# Fitting a nanobody to an acidic surface of β-strands

A surface that mixes hydrophobic side chains with carboxylates poses a chemical problem: a binder must cover the oily groups without stranding the charged ones away from water. The target here, a DUF2283 domain-containing protein from Bacteroidota, presented such a surface, built largely from β-strands.

Target sequence: MIEAVFISYKDGYFKFLFETGEEMVFEEVHPRALKQYDLKNDKSLIGKSFLVSFIEVIEDADEDFVIYRIESLKPL

Starting nanobody: DVQLVESGGGLVQPGGSLRLSCAASGFTLSNYNMGWFRQAPGKEREFIGSITSIGGSTFYAVSEKGRFTISRDNSKNTLYLQMNSLRPEDTAVYYCAASQGGFRRKSIDYWGQGTLVTVSS

Predicted structure:
Amino acid sequence: MIEAVFISYKDGYFKFLFETGEEMVFEEVHPRALKQYDLKNDKSLIGKSFLVSFIEVIEDADEDFVIYRIESLKPL
Amino acid sequence: DVQLVESGGGLVQPGGSLRLSCAASGFTLSNYNMGWFRQAPGKEREFIGSITSIGGSTFYAVSEKGRFTISRDNSKNTLYLQMNSLRPEDTAVYYCAASQGGFRRKSIDYWGQGTLVTVSS
């Protein structure tokens, strides 16, 4: 897991700034993590730090080859 | 100004190898997930594989498994595609792409101009 700050949910994408300096957007968040942290609607989560893990999800749909999904969020 | 410039394409015999480069300017390549695509004449653009910004993990389309290797050199701001055991059906224009997320059509921020690879005896 790696430390990141939740930046925004916009246009269906969850944006995080990682401690290594990179920004990454995620197309999905595991439902269990969204139950715990309502990243879509809870504005108080903006700027909060998490330990993040994510996976690559293979999509065999036309023009959608791989997406990234957050698997877990732990508070810091 | 942001640019991705592919190079290293050319004519190669079947069974041969070729390494493509994708040089980034105007942005730091390591801040993006980077991908390789190709487009053969008369066909739609096809995903080859990608490397993530976080952790440098690679993913390959099933059809390309075992023959192609994606790597990057952050000090040179350059992405690579090593292609081995080339076949005539690998003939295509090869493109690199940058995305902060996955490689859905709408999520790709930048495309390169392409470099032609021809596999023929």
């Amino acid at each position: 897991m790696i430390e990141a700050v939740f930046i925004s949910y916009k246009d269906g994408y969850f944006k995080f700034l990682f401690e290594t300096g990179e920004e990454m957007v995620f197309e999905e968040v595991h439902p269990r993590a969204l139950k715990q942290y309502d990243l879509k609607n809870d504005k108080s989560l903006i700027g909060k730090s998490f330990l993040v893990s994510f996976i690559e999800v293979i999509e065999d749909a036309d023009e959608d080859f791989v997406i990234y999904r957050i698997e877990s969020l732990k508070p810091l | 100004d942001v640019q991705l410039v592919e190079s290293g394409g050319g004519l190669v015999q079947p069974g041969g190898s070729l390494r493509l480069s994708c040089a980034a300017s105007g942005f730091t390549l390591s801040n993006y997930n980077m991908g390789w695509f190709r487009q053969a004449p008369g066909k739609e653009r096809e995903f080859i594989g990608s490397i993530t910004s976080i952790g440098g993990s690679t993913f390959y389309a099933v059809s390309e498994k075992g023959r192609f290797t994606i790597s990057r050199d952050n000090s040179k701001n350059t992405l690579y595609l090593q292609m081995n055991s080339l076949r005539p059906e690998d003939t295509a224009v090869y493109y690199c792409a940058a995305s902060q997320g996955g490689f859905r059509r709408k999520s790709i921020d930048y495309w390169g101009q392409g470099t032609l690879v021809t596999v023929s005896s």

All structures and effects on binding were computed, and none was tested by experiment. Numbering runs sequentially along each chain rather than by an antibody scheme, and residues belong to the binder unless marked as the target's.

Of the nanobody's three binding loops, CDR1 touched target Tyr68, CDR2 set Ile54 among mostly hydrophobic side chains, and CDR3 hydrogen-bonded to the backbones of target Val25 and Val66. Each trial began from the best design so far, called the baseline.

## Trial 1: p.Gln100Ile and p.Ser107Ala

With these changes included, the binder was predicted to outbind the starting design, and it became the baseline. In CDR3, Ile100 kept glutamine's backbone hydrogen bond and packing with target Val25, plausibly offering a better nonpolar match. Position 107 still only grazed target Tyr13. New packing joined Asn33, Phe103 and Arg105 to target Met24, Phe65 and Glu63, respectively.

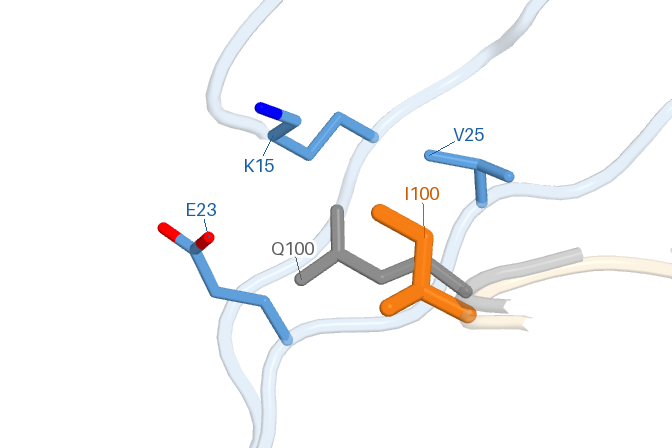
The p.Gln100Ile change beside target Lys15, Glu23 and Val25, with the old side chain gray, the new orange and the target blue. In every panel, a dashed line is a polar contact in that particular model; a bond that most other predictions lack is treated as absent in the text.

## Trial 2: p.Ser30Glu, p.Ile100Thr and p.Gly102His

These changes yielded a binder expected to grip far less firmly, with no reliable placement on the target. Ser30 in CDR1 had brushed target Glu22, where glutamate might be repelled. Threonine made position 100 more polar, while histidine may have crowded the backbone hydrogen bond from Gly102 to target Glu27.

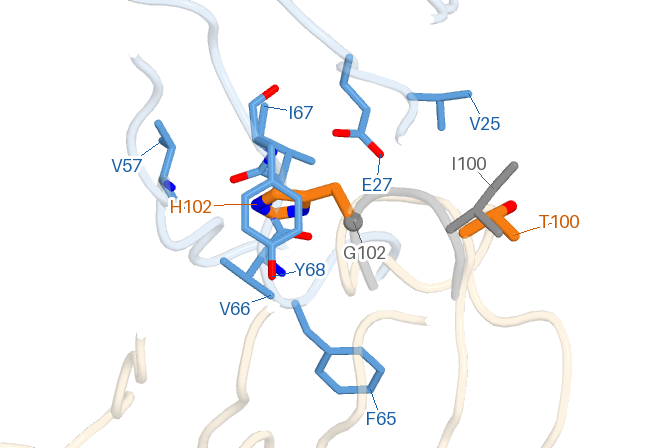
The p.Gly102His and p.Ile100Thr changes, overlaid on the baseline pose near target Val25 and Glu27.

## Trial 3: p.Phe59Tyr, p.Ile100Asn and p.Gly102Trp

This combination left a far weaker predicted binder whose position was uncertain. Phe59 in CDR2 had rested against target Glu56, Ile58 and Val66. Its added hydroxyl could not be judged separately, since position 100 again became polar and position 102 bulky.

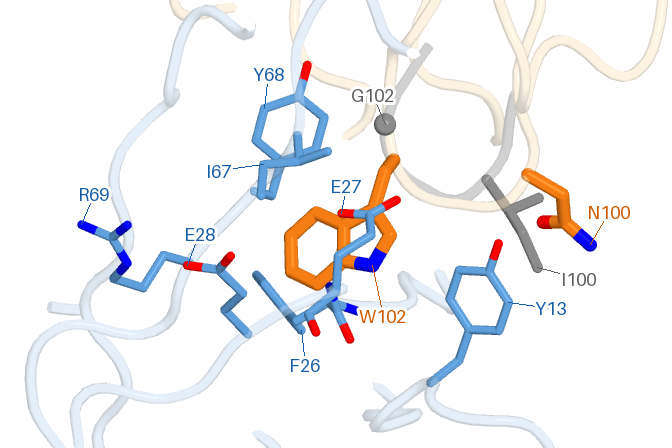
The p.Gly102Trp and p.Ile100Asn changes, overlaid on the baseline pose near target Tyr13 and Glu27.

## Trial 4: p.Thr52Ile, p.Ser53Ala and p.Thr58Ile

This CDR2 variant's predicted affinity decreased. Ile52 kept threonine's contact with target Tyr68 and reached target Phe54, but binder Ile54 lost that same ring, suggesting packing was merely traded. Position 53 still skimmed target Glu22, and position 58 remained without a steady partner.

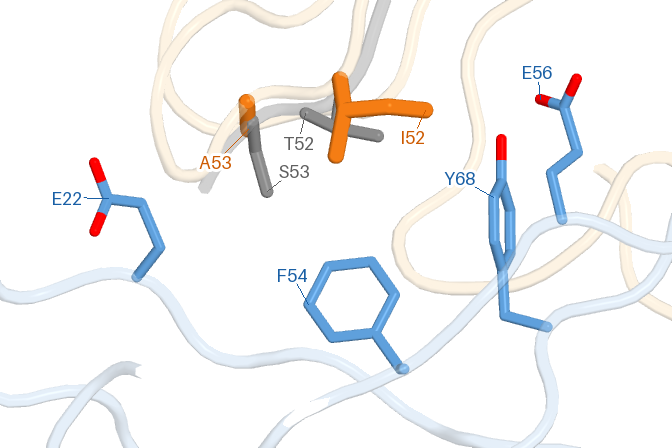
The p.Thr52Ile and p.Ser53Ala changes near target Glu22, Phe54 and Tyr68.

## Trial 5: p.Thr52Tyr and p.Ser53Asn

With this pair included, the binder was expected to underperform the baseline. Tyr52 added packing against target Phe54 and Glu56 and hydrogen-bonded to the latter, while Asn53 bonded to the backbone of target Glu23. Phe103 lost its packing against target Phe65, but the contacts did not clearly explain the decline.

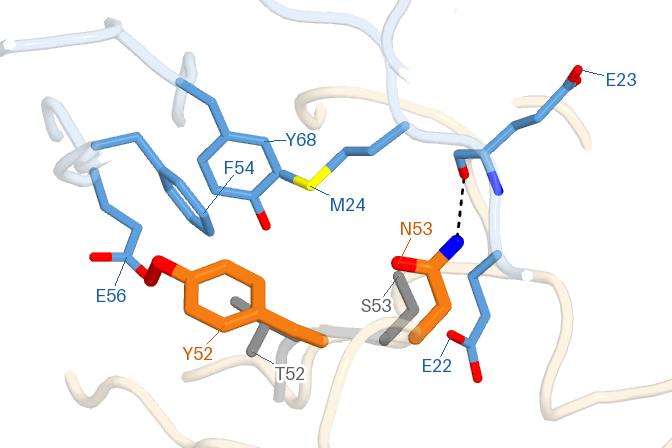
The p.Thr52Tyr and p.Ser53Asn changes near target Glu23, Phe54 and Glu56.

## Trial 6: p.Ile54Ala, p.Gly101Leu and p.Phe103Tyr

These changes yielded a far looser computed grip and no dependable pose. Ile54 had nestled among target Ile2, Phe18, Glu22, Met24 and Phe54, a patch alanine was probably too small to cover. The CDR3 changes added bulk where Gly101 had skirted target Val25 and Phe103 had paired with a target strand, so they may also have contributed.

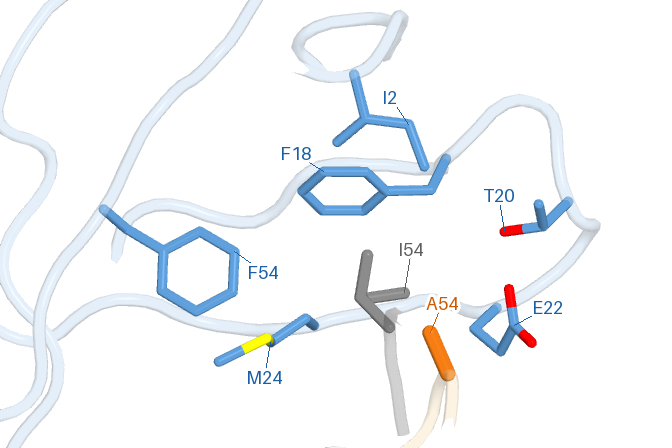
The p.Ile54Ala change, overlaid on the baseline pose near target Ile2, Phe18 and Met24.

## Trial 7: p.Ile100Thr and p.Ile108Val

This pair left a weaker predicted binder. Thr100 kept the backbone hydrogen bond to target Val25 but lost the packing, and the shorter Val108 no longer reached target Phe65. Both losses suggested that CDR3 benefited from nonpolar bulk here. Because a pose survived, Thr100 alone probably did not explain trial 2.

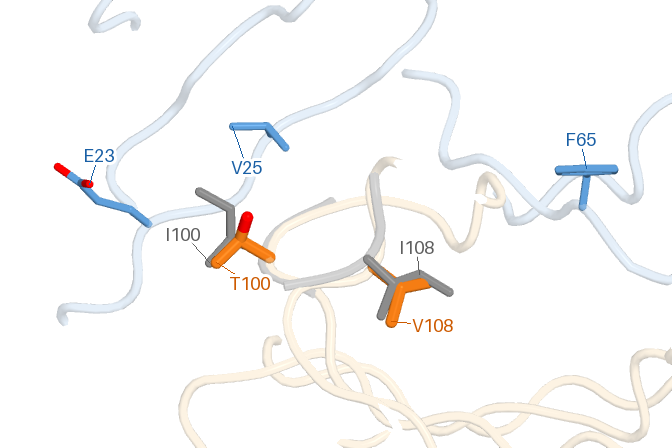
The p.Ile100Thr and p.Ile108Val changes near target Val25 and Phe65.

## Trial 8: p.Ile54Val and p.Gly101Ala

The variant's modelled affinity fell. Val54 retained isoleucine's hydrophobic partners but lost target Glu22. Ala101 pressed against target Val25, while Phe103 lost its packing with target Phe65 and Val66, perhaps because even a methyl group shifted CDR3.

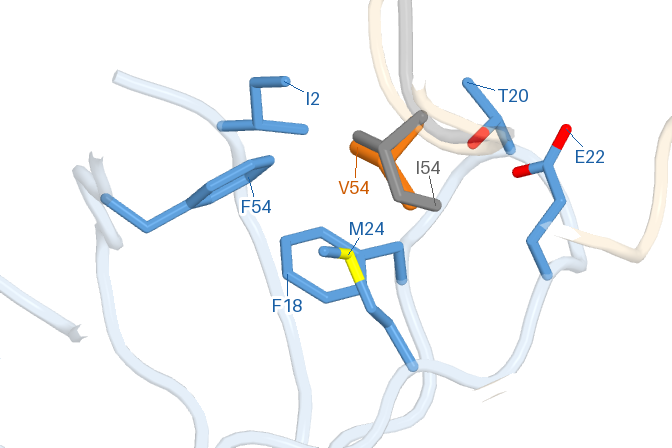
The p.Ile54Val change near target Phe18, Glu22 and Met24.

## Trial 9: p.Asn33Phe, p.Gly101His and p.Arg105Lys

Carrying these changes, the binder was predicted to fall far below the baseline and could not be placed confidently. Asn33 had lain against target Met24 and Tyr68, and rings at 33 and 101 may have crowded the interface. Lysine preserved the charge of Arg105, but perhaps not its hydrogen bond to the backbone of target Asp62.

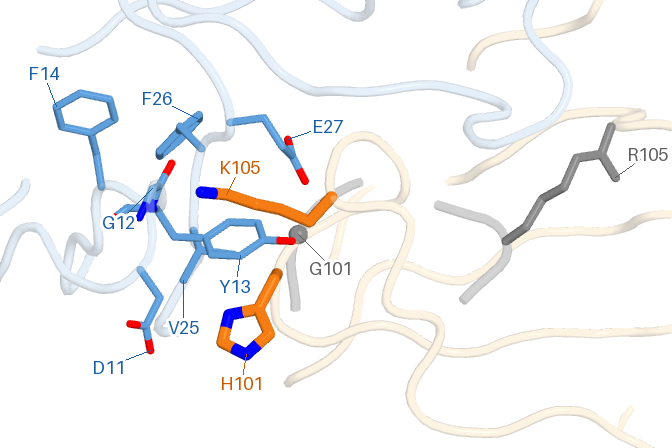
The p.Arg105Lys and p.Gly101His changes, overlaid on the baseline pose near target Tyr13, Val25 and Glu27.

## Trial 10: p.Gly101Ala and p.Gly102Asn

Replacing both glycines yielded a binder predicted to hold far less firmly, with no trustworthy pose. Ala101 had been compatible with a pose in trial 8, so suspicion fell on Asn102 or the combination. Glycine's unusual backbone freedom may have allowed the hydrogen bond to target Glu27.

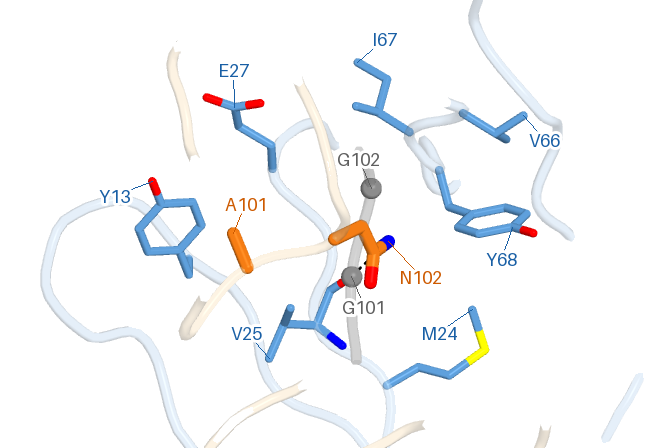
The p.Gly102Asn and p.Gly101Ala changes near target Val25, Glu27 and Tyr68.

## Trial 11: p.Gly101Lys and p.Arg105Leu

These changes left the nanobody a weaker binder in the prediction. Lys101 gained packing against target Tyr13 and Val25, but Leu105 lost arginine's hydrogen bonds to target Asp62 and Glu63. Target Glu27 exchanged its bond to Gly102 for a salt bridge with Arg104. The new contacts apparently could not repay the lost backbone bonds.

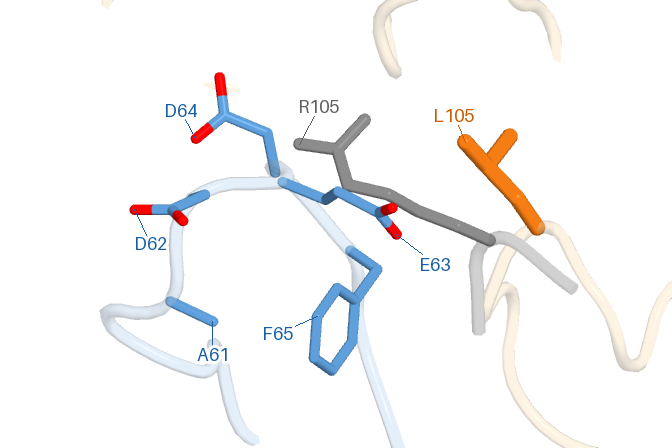
The p.Arg105Leu change near target Asp62, Glu63 and Phe65.

## Trial 12: p.Phe59Glu and p.Phe103Tyr

The variant's computed affinity decreased. Glu59 gave up the ring's contacts with target Ile58 and Val66 and put a negative charge beside target Glu56. Tyr103 preserved phenylalanine's backbone bonds and packing with target Phe65 and Val66, making position 59 the likelier cause.

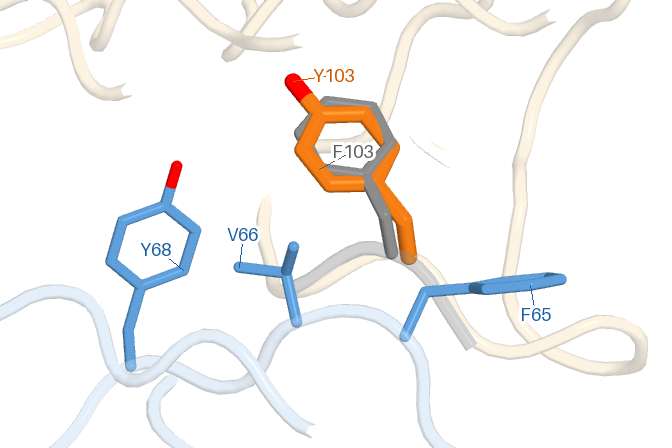
The p.Phe103Tyr change near target Phe65, Val66 and Tyr68.

## Trial 13: p.Ile54Trp and p.Arg105Asn

With both changes present, the binder was expected to trail the baseline by far, and its placement was unresolved. Tryptophan may have overfilled the isoleucine site around target Phe18 and Met24, while asparagine lacked arginine's reach and charge beside the target's acidic loop.

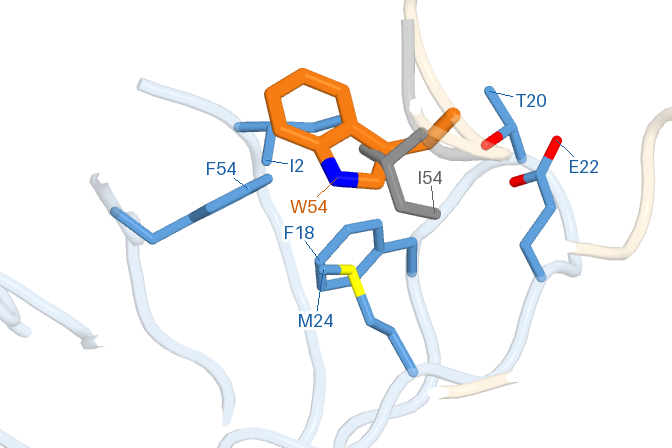
The p.Ile54Trp change near target Ile2, Phe18 and Met24.

## Trial 14: p.Arg104Trp and p.Arg105Ser

This pair yielded a much weaker modelled grip, without a convincing pose. Arg104 had formed a salt bridge with target Asp64 and lain against target Glu27 and Ile67. Removing two positive charges near so many carboxylates may have been costly, as may tryptophan's bulk.

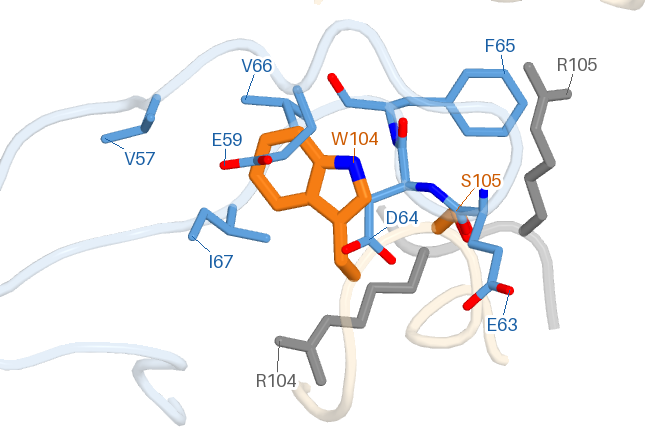
The p.Arg104Trp and p.Arg105Ser changes, overlaid on the baseline pose near target Glu63, Asp64 and Ile67.

## Trial 15: p.Thr52Asn, p.Gly55Leu and p.Arg104Asn

These changes left a stronger predicted binder, which became the baseline. Where threonine had simply rested on target Tyr68, Asn52 hydrogen-bonded to it and touched target Phe54. Leu55 also reached that ring, adding hydrophobic contact where glycine had no steady partner. Asn104 surrendered the salt bridge and lay against target Phe65. The bridge therefore seemed dispensable, although no single change could be credited.

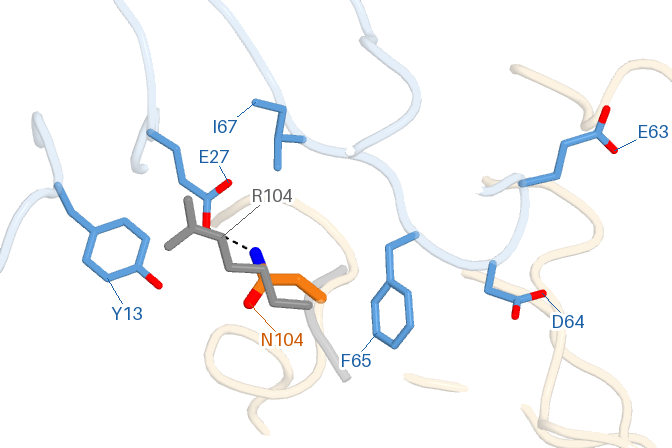
The p.Arg104Asn change near target Glu27, Asp64 and Phe65.

## Trial 16: p.Ile54Tyr and p.Ile100Pro

The variant's predicted affinity dropped steeply, and no reliable pose emerged. Tyrosine, like tryptophan, may have been too large for the patch around target Phe18. Proline lacks an amide hydrogen and restricts the backbone, so it could have disrupted pairing with target Val25.

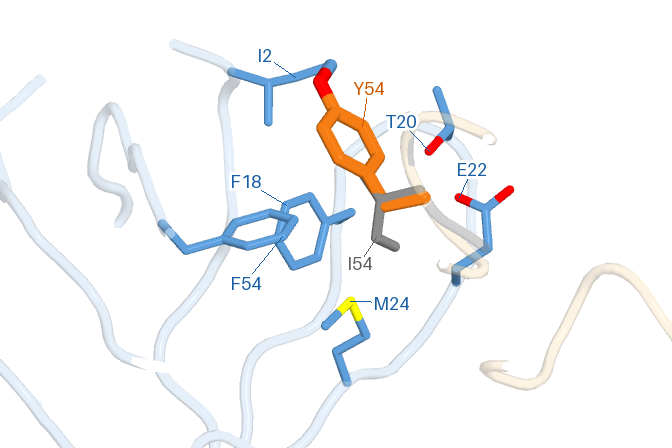
The p.Ile54Tyr change near target Ile2, Phe18 and Phe54.

## Trial 17: p.Phe59Asp and p.Ile100Val

With these changes included, the binder was predicted to underperform the baseline. Val100 kept both the backbone bond and the packing with target Val25. Asp59 lost target Ile58 and Val66 and sat near the like charge of target Glu56, echoing trial 12 and suggesting that acids suited this position poorly.

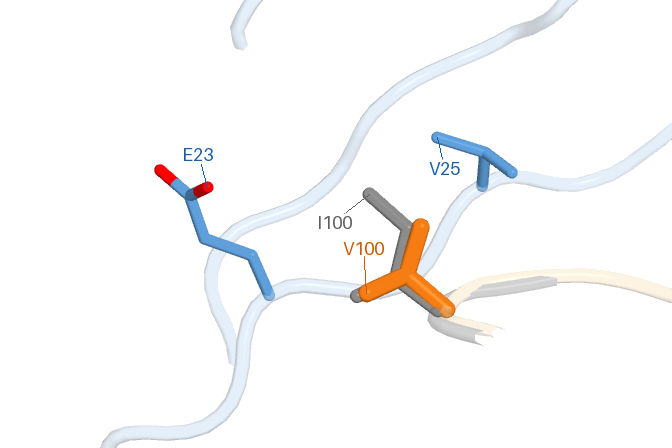
The p.Ile100Val change near target Glu23 and Val25.

## Trial 18: p.Asn31Ser and p.Asp109Leu

This pair yielded a binder expected to grip more firmly, and both changes entered the baseline. Ser31 in CDR1, like asparagine, only brushed target Glu22, and position 109 in CDR3 had no steady contact before or after. Framework Phe37 and Phe47 regained target Phe65, but other packing was lost, so the contacts offered no clear explanation. Removing a negative charge may have helped against an acidic target.

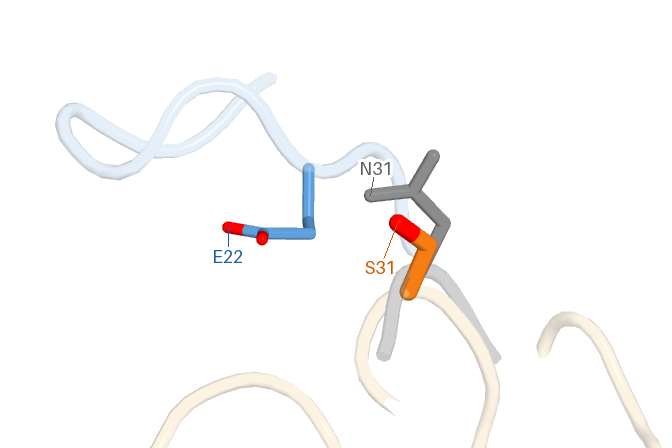
The p.Asn31Ser change near target Glu22.

## Trial 19: p.Gly102Asn and p.Asn104Gln

These changes left a far weaker predicted binder with no settled placement. In the baseline, Asn104 hydrogen-bonded to target Tyr13 and Glu27, a geometry the longer glutamine might have missed. Loss of Gly102 was the stronger suspect, because every variant replacing it had lacked a reliable pose.

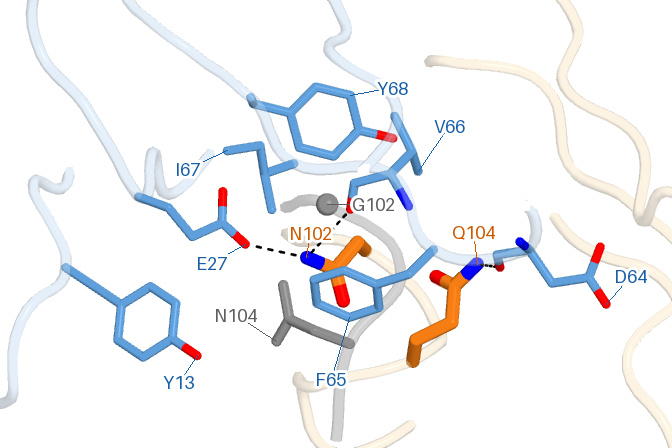
The p.Gly102Asn and p.Asn104Gln changes near target Tyr13, Glu27 and Asp64.

## The resulting design and what the target wanted

The best design came from trial 18 and was predicted to bind far better than the start. It carried p.Asn31Ser, p.Thr52Asn, p.Gly55Leu, p.Gln100Ile, p.Arg104Asn, p.Ser107Ala and p.Asp109Leu.

Final sequence: DVQLVESGGGLVQPGGSLRLSCAASGFTLSSYNMGWFRQAPGKEREFIGSINSILGSTFYAVSEKGRFTISRDNSKNTLYLQMNSLRPEDTAVYYCAASIGGFNRKAILYWGQGTLVTVSS

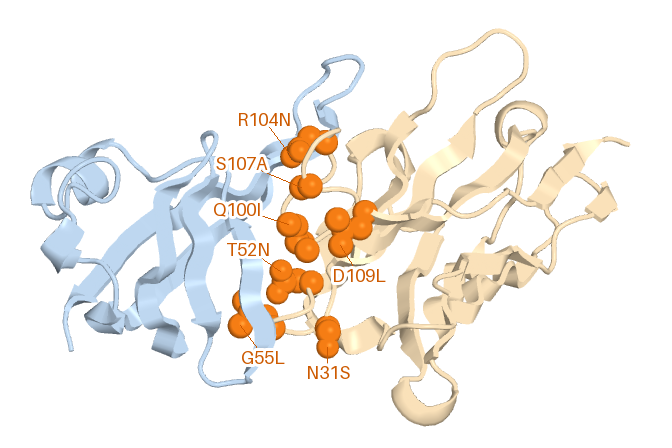
The final complex, with the target pale blue, the binder pale orange and the changed side chains as orange spheres.

Because changes always came in groups, preferences at single positions remained inferences. In CDR2, the predictions favored medium-sized aliphatic side chains, with Ile54 against target Ile2, Phe18 and Met24, and Leu55 against target Ile2 and Phe54. They also favored a compact hydrogen-bonding Asn52 beside target Tyr68 and an uncharged ring, Phe59, over target Glu56 and Ile58. Asn33 met target Met24 and Tyr68, while framework Phe37, Arg45 and Phe47 covered target Phe65.

In CDR3, the predictions favored preserving backbone hydrogen bonds: nonpolar Ile100 with target Val25, Gly102 with target Glu27, aromatic Phe103 with target Phe65 and Val66, and positive Arg105 with target Glu63, where it also formed a salt bridge. A small amide sufficed at 104. The predictions argued against replacing Gly101, Gly102 or Arg105, shrinking or enlarging Ile54, putting a polar residue or proline at 100, and placing an acid at 59.